# A nanobody on the helices of a HEPN domain

An arginine stood out on the helical surface of the target, a HEPN domain-containing protein, because the starting nanobody met it with framework residues, outside the usual binding loops.

Target sequence: MYESQELEFKNIHEAASEIRKIDVSEECVRIMSKKAVFLCIKLHNVRNAVANILKQEMISAKGDATVSQYTVNCAKENTDVLLMGTLSQYLCLISKMRLQGYYMGEKKAEYDAVASDIEKILKPRLQKK

Starting nanobody: EVQLVESGGGLVQTGDSLRLSCAASGSTALIVSMAWFRQAPGKQRELVARVWHAGLLQYADFAKVRFTISRDTAKQTVYLQMSSLRPEDTAVYYCAVNILGVDYWGQGTQVTVSS

Backbone model:
């Protein structure tokens, strides 16, 4: 009979503490702790082009996102977006939004704003509070 | 919070190669990107190359052919391999690490390319 326990981590430090107990390398602790903290982030009133990119990139990172059914047929110009994933997947998403923003020229600010909103929500996950 | 240790700079001749390295330590779990910037005397600091968390690479136009950025995630270290160096590459090269939108900077390492 295996003893089992449900765990939920508020931040990477709690995750790292538990992972370290399994006698893994510090490199492994860094990699795995980012995968052990999951959160959903809701973005409001996102322009359809950006929402589609968010969904595509989050799926590519093996997370997911929900957008309005009207995004595909353009019946509405904006949608709320619900992102679902781990810290590791959000880092991939932020990286891709920032890089795409770099290449978009005059629309860079829109992509950077989305990345910044996500980063702001993630920052407490670095803290031990 | 985050400490950056740069190395590899120095005086070299035109046509030489040089490899810069920057090791990050401290609170580095949520690094979004690691990058090299440079600043020549009297000029603005400019991006040389950046590696993003997902492994995506970004180069300034002047660096695309002659420079290669890479990362060793086990060591949390970023490298800049510079080839076919020219006198106009003379600058202080700075390591930068971005953690969730906040940039952390190294002290810089001097690269001087003589004729």
């Amino acid at each position: 009979m295996y003893e089992s326990q449900e765990l939920e981590f508020k931040n990477i430090h709690e995750a790292a503490s538990e992972i370290r107990k399994i006698d893994v390398s510090e490199e492994c602790v860094r990699i795995m702790s980012k995968k052990a903290v999951f959160l959903c982030i809701k973005l409001h009133n996102v322009r359809n082009a950006v929402a589609n990119i968010l969904k595509q990139e989050m799926i590519s990172a093996k997370g997911d996102a929900t957008v309005s059914q009207y995004t595909v047929n353009c019946a509405k110009e904006n949608t709320d977006v619900l992102l679902m994933g781990t810290l590791s997947q959000y880092l991939c998403l932020i990286s891709k939004m920032r890089l795409q923003g770099y290449y978009m020229g005059e629309k860079k600010a829109e992509y950077d704003a989305v990345a910044s909103d996500i980063e702001k929500i993630l920052k407490p996950r670095l803290q031990k509070k | 919070e985050v400490q950056l240790v740069e190395s590899g700079g120095g005086l070299v001749q035109t046509g030489d190669s040089l490899r810069l390295s920057c090791a990050a330590s401290g609170s580095t779990a949520l690094i979004v990107s690691m990058a090299w910037f440079r600043q020549a005397p009297g000029k603005q600091r400019e991006l040389v190359a950046r590696v993003w968390h997902a492994g995506l690479l970004q180069y300034a136009d002047f660096a695309k052919v002659r420079f290669t950025i890479s990362r060793d995630t086990a060591k949390q270290t970023v490298y800049l391999q510079m080839s076919s160096l020219r006198p106009e590459d003379t600058a202080v090269y700075y390591c930068a690490v971005n953690i969730l939108g906040v940039d952390y900077w190294g002290q810089g390492t001097q690269v001087t390319v003589s004729s």

That arginine was the target's Arg30; numbering runs sequentially along each chain, not by an antibody scheme. Every structure and outcome here came from computation rather than measurement. Each candidate carried mutations in the nanobody and was compared with the parent, the best design up to that point.

## CDR1 and its neighbouring loops

With alanine 29 to aspartate, predicted affinity matched the parent's. Alanine had only grazed the target's Ile12, Lys34 and Leu91. Aspartate packed on Ile12, a nonpolar partner with little to offer a carboxylate, and was not kept.

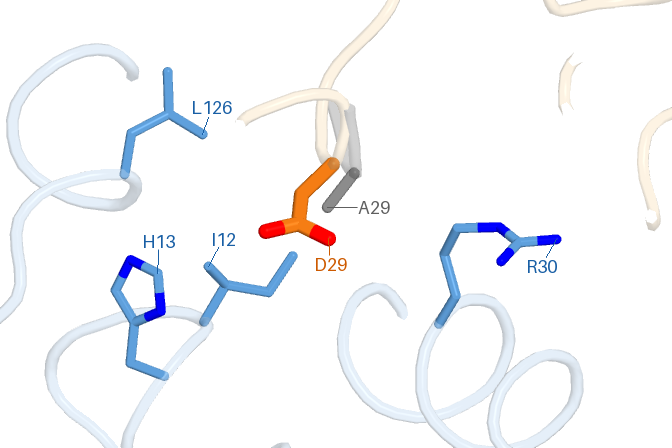
Alanine 29 to aspartate near target Ile12, His13, Arg30 and Leu126, with the old side chain gray, the new one orange and the target blue. Dashes in these pictures mark polar contacts in a single prediction; only those that persist from model to model count as bonds in the text.

The combination of threonine 28 to valine, leucine 30 to histidine and tryptophan 52 to valine was predicted to reduce affinity greatly. No reliable pose emerged. Thr28 had only brushed target Arg30, but Leu30 had rested on target Lys34, Leu87, Leu91 and Leu126, and Trp52 on target Ser95, Arg98 and Leu99. Added polarity at 30 and lost bulk at 52 were both plausible, inseparable causes.

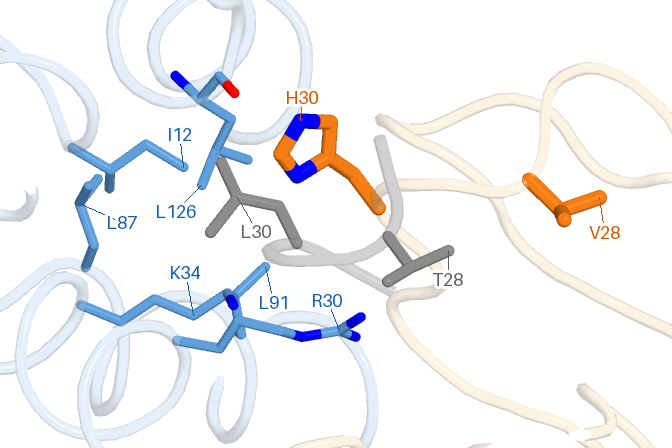
Leucine 30 to histidine and threonine 28 to valine, with target Arg30, Lys34, Leu87, Leu91 and Leu126.

A candidate with leucine 30 to isoleucine and leucine 100 to lysine was modelled to engage the target far less strongly than the parent. Its placement was also uncertain. In CDR3, Leu100 had lain against target Glu119, Leu122, Lys123 and Leu126, where a positive charge might be unwelcome, but the change at 30 could equally have been responsible.

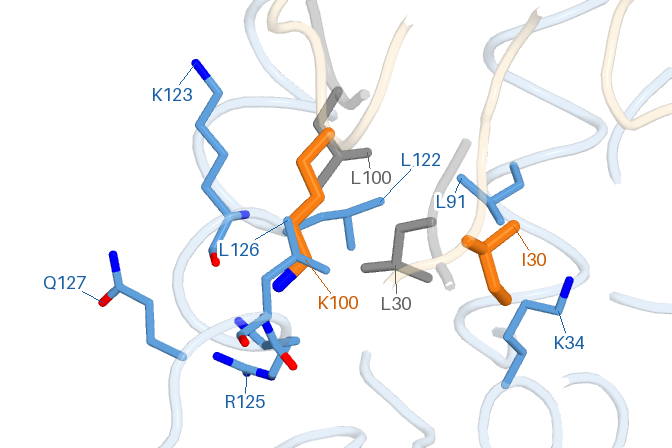
Leucine 100 to lysine and leucine 30 to isoleucine, laid onto the parent's pose near target Lys34, Leu91, Leu122, Lys123 and Leu126.

After histidine 53 to valine, the modelled interface was plausibly as stable as before. This CDR2 histidine had packed on target Leu91 and Cys92, with a backbone hydrogen bond to Ser95. Valine kept only Leu91, while the binder's Val32 gained target Ser95 and its Leu30 lost target Leu87. Histidine seemed dispensable, but the parent stood.

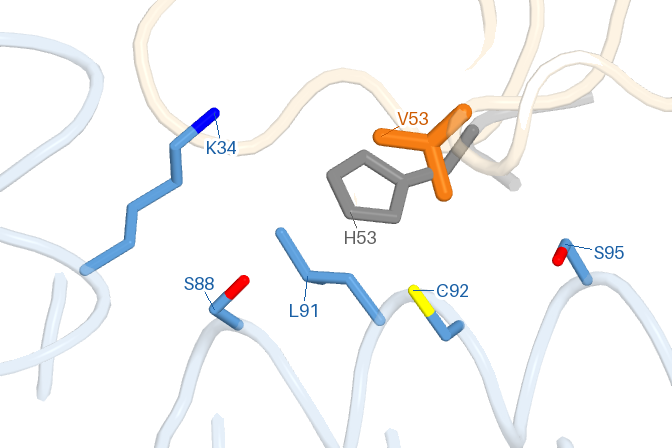
Histidine 53 to valine, with target Lys34, Ser88, Leu91, Cys92 and Ser95.

## The CDR1 and CDR3 contacts

For alanine 29 to leucine with glycine 101 to phenylalanine, predicted binding was impaired. Leu29 packed on target Ile12 and Arg30 and made a backbone hydrogen bond to Lys34. Where glycine had barely reached target Glu119, Phe101 covered it along with Leu91, Ile94, Leu122 and Leu126. However, the pose shifted, and the binder's Leu30 lost target Lys34, Leu87 and Leu91. The new contacts apparently came at the expense of more useful ones.

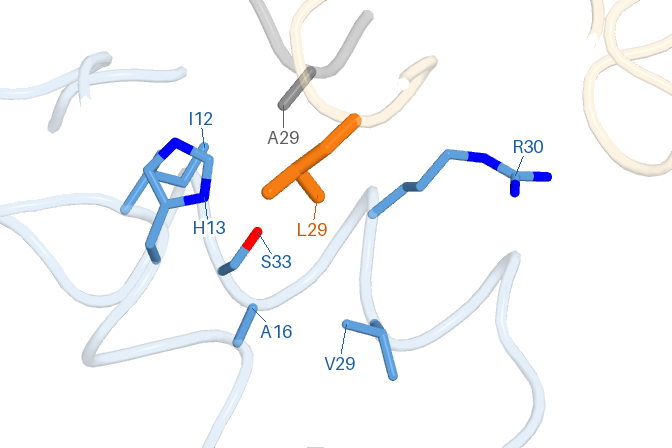
Alanine 29 to leucine, with target Ile12, His13, Ala16, Arg30 and Ser33.

Alanine 29 to threonine left computed affinity level with the parent's. Threonine also packed on target Ile12 and Arg30 and made the backbone bond to Lys34. These additions were evidently too little to matter, and alanine stayed.

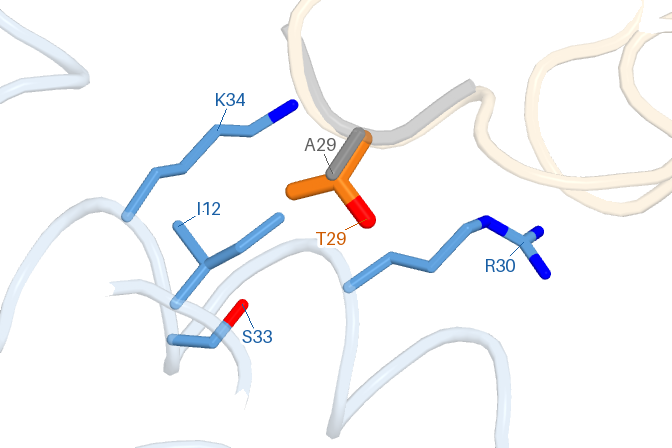
Alanine 29 to threonine, with target Ile12, Arg30, Ser33 and Lys34.

Isoleucine 99 to proline with leucine 100 to phenylalanine was predicted to be strongly affinity-reducing. The complex could not be modelled with confidence. Ile99 had scarcely touched target Leu126, but proline restricts the backbone and may have bent CDR3. Alternatively, a rigid ring may have fitted poorly in leucine's place beside target Leu122 and Lys123.

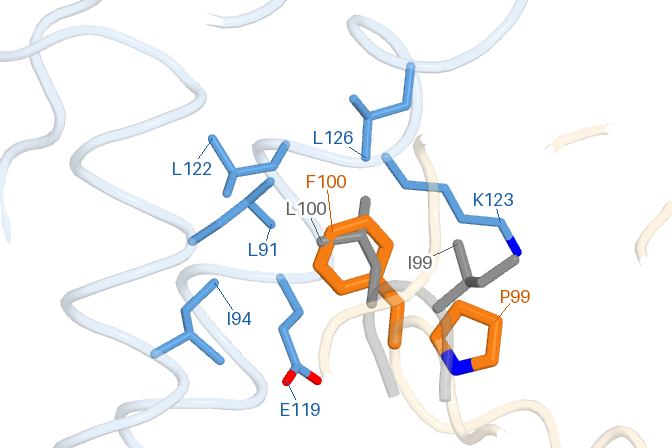
Leucine 100 to phenylalanine and isoleucine 99 to proline, with target Glu119, Leu122, Lys123 and Leu126.

The alanine 29 to glutamate candidate was expected to engage the target about as strongly as the parent. Glutamate packed on target Ile12 and made the backbone bond to Lys34. Like aspartate, it formed no salt bridge to the basic residues nearby, and the starting design remained the parent.

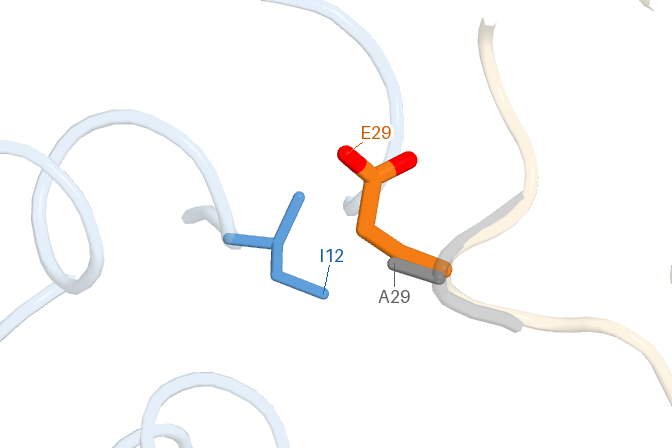
Alanine 29 to glutamate beside target Ile12.

## CDR1 between the helices

Following alanine 29 to phenylalanine and isoleucine 31 to methionine, the predicted interface was plausibly more stable. Phe29 spread over target Ile12, His13, Ala16, Arg30 and Ser33, and framework Gln76 gained a hydrogen bond to target Arg30. Met31, like isoleucine, hardly touched target Leu91. Burial of the broad ring was the likelier explanation, although neither mutation was tested alone. Both passed into the new parent.

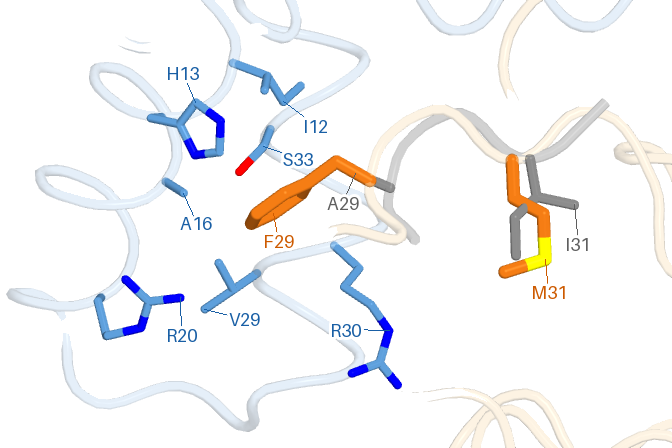
Alanine 29 to phenylalanine and isoleucine 31 to methionine, with target Ile12, His13, Ala16, Arg30 and Ser33.

With leucine 30 to isoleucine alone, predicted binding was severely impaired. Leucine had reached target Ile12, Lys34, Leu87, Leu91 and Leu126; its isomer retained only Leu126. The binder's Val32 also lost target Ile94, and Gln76 lost its hydrogen bond. Branching next to the backbone probably kept the side chain from settling among the target's leucines, so hydrophobicity alone was not enough. Leucine stayed.

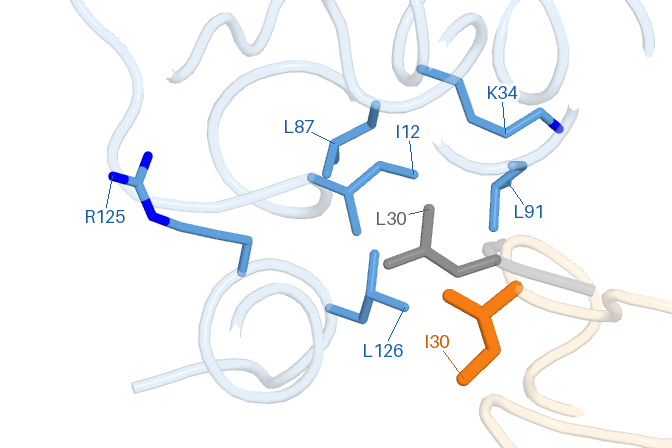
Leucine 30 to isoleucine, with target Ile12, Lys34, Leu87, Leu91 and Leu126.

## CDR2 and the central helix

Histidine 53 to tyrosine raised predicted affinity above the parent's. In this parent, histidine had packed on target Lys34, Leu91 and Cys92. Tyrosine kept these, reached and hydrogen-bonded to Ser88, and made a backbone bond to Ser95. The binder's Ala54 also gained target Cys92, and Phe29 a backbone bond to target Lys34. A longer ring with a polar tip seemed to suit this partly polar surface, and the candidate became the parent.

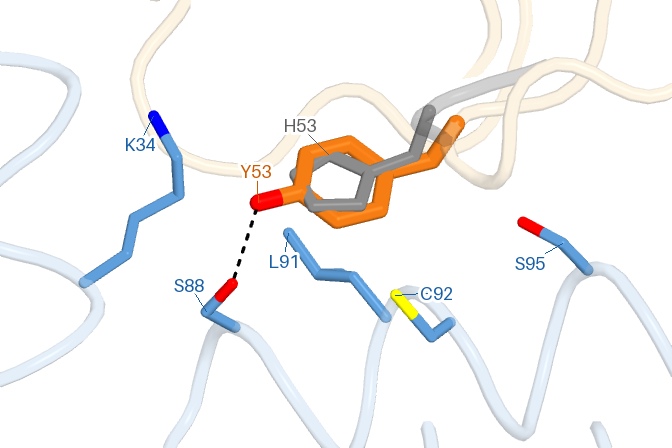
Histidine 53 to tyrosine, with target Lys34, Ser88, Leu91, Cys92 and Ser95.

Tyrosine 53 to tryptophan was computed to be affinity-reducing. The indole packed on the same target residues but lost the hydrogen bonds to Ser88 and Ser95. This suggested that tyrosine's advantage lay in polar geometry more than size, and it was retained.

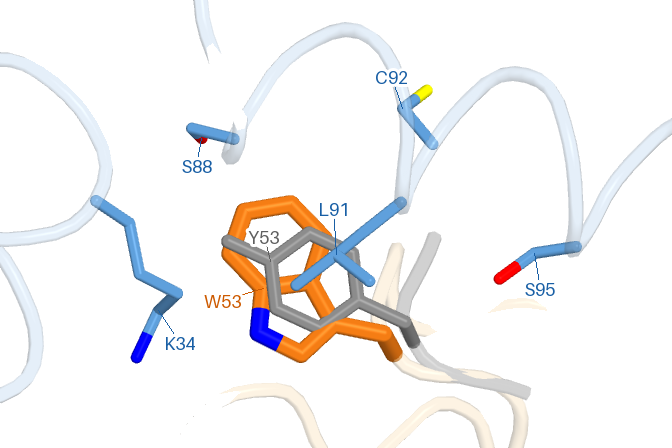
Tyrosine 53 to tryptophan, with target Lys34, Ser88, Leu91, Cys92 and Ser95.

The candidate carrying leucine 30 to methionine, tryptophan 52 to tyrosine and isoleucine 99 to valine was predicted to engage the target more strongly than the parent. Met30 kept target Lys34, Leu87, Leu91 and Leu126 and added Ile12, perhaps because an unbranched chain adapts readily. Tyr52 preserved the contacts with target Ser95, Arg98 and Leu99, while Val99 remained marginal beside target Leu126. Gln76 lost its hydrogen bond to target Arg30. No single mutation could be credited, and all three were carried forward.

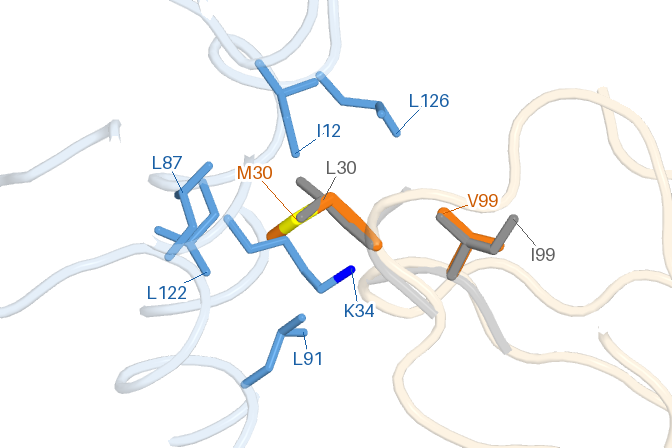
Leucine 30 to methionine and isoleucine 99 to valine, with target Ile12, Lys34, Leu87, Leu91, Leu122 and Leu126.

## The edges of the interface

After serine 27 to leucine and leucine 56 to glutamine, the modelled interface was plausibly much less stable. Ser27 had grazed target Leu126, and Leu27 found no lasting partner. Leu56 had packed on target Lys96 and Leu99, whereas glutamine kept only Leu99. An amide may have been a poor cover for lysine's hydrocarbon stem, though the effect of position 27 could not be separated.

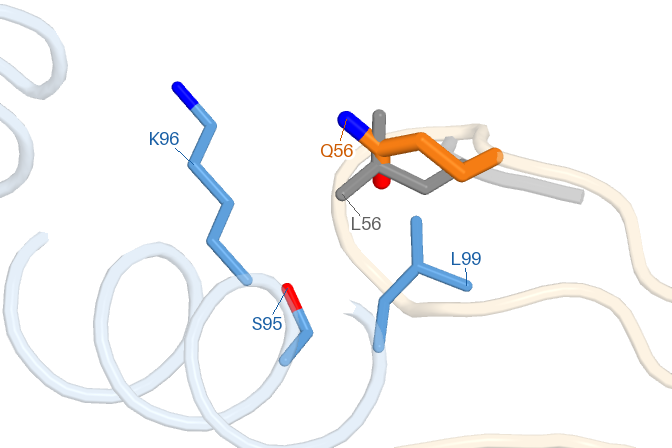
Leucine 56 to glutamine, with target Ser95, Lys96 and Leu99.

For serine 27 to tyrosine with leucine 56 to phenylalanine, predicted binding was impaired. Tyr27 packed on and hydrogen-bonded to target His13, and Phe56 added target Ser95 to leucine's contacts. Meanwhile, the binder's Phe29 lost target His13 and its Gln58 lost target Leu99. Each ring may have displaced a neighbour, but the contacts did not clearly explain the decline. The parent was kept.

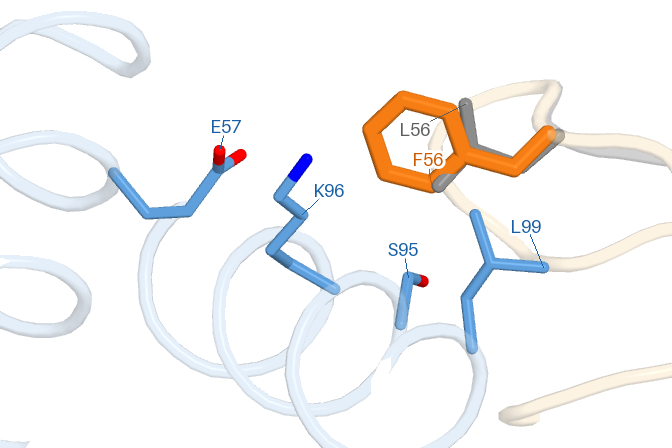
Leucine 56 to phenylalanine, with target Ser95, Lys96 and Leu99.

## What the target wants from a binder

The best design overall carried Phe29, Met30, Met31, Tyr52, Tyr53 and Val99. It was predicted to bind far better than the starting nanobody, with a confidently modelled interface.

Final nanobody: EVQLVESGGGLVQTGDSLRLSCAASGSTFMMVSMAWFRQAPGKQRELVARVYYAGLLQYADFAKVRFTISRDTAKQTVYLQMSSLRPEDTAVYYCAVNVLGVDYWGQGTQVTVSS

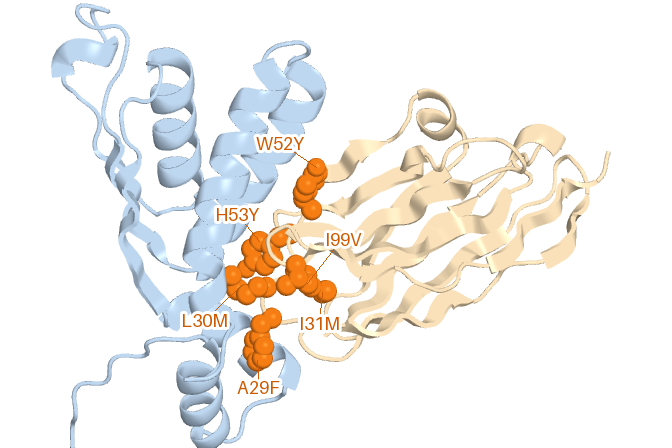
The whole final complex, with the target pale blue, the binder pale orange and the side chains that differ from the start as orange spheres.

The predictions favored an aromatic ring at binder position 29, over target Ile12, His13 and Ala16, and methionine or leucine at 30, against target Leu87, Leu91 and Leu126. At 53 they favored tyrosine, hydrogen-bonded to target Ser88. The best designs also kept an aromatic residue at 52 beside target Arg98 and Leu99, leucines at 56 and 100, and backbone bonds from framework Thr73 and Ala74 to target Arg30, though none of these was tested alone.

The predictions argued against isoleucine at 30 and tryptophan at 53, and found no benefit in acidic or small polar residues at 29. Bulk at 27 or 101, proline at 99 and replacements for the leucines at 56 and 100 appeared only in combinations that fared worse, and so warranted caution. Extra contacts tended to disappoint when established ones were lost in exchange.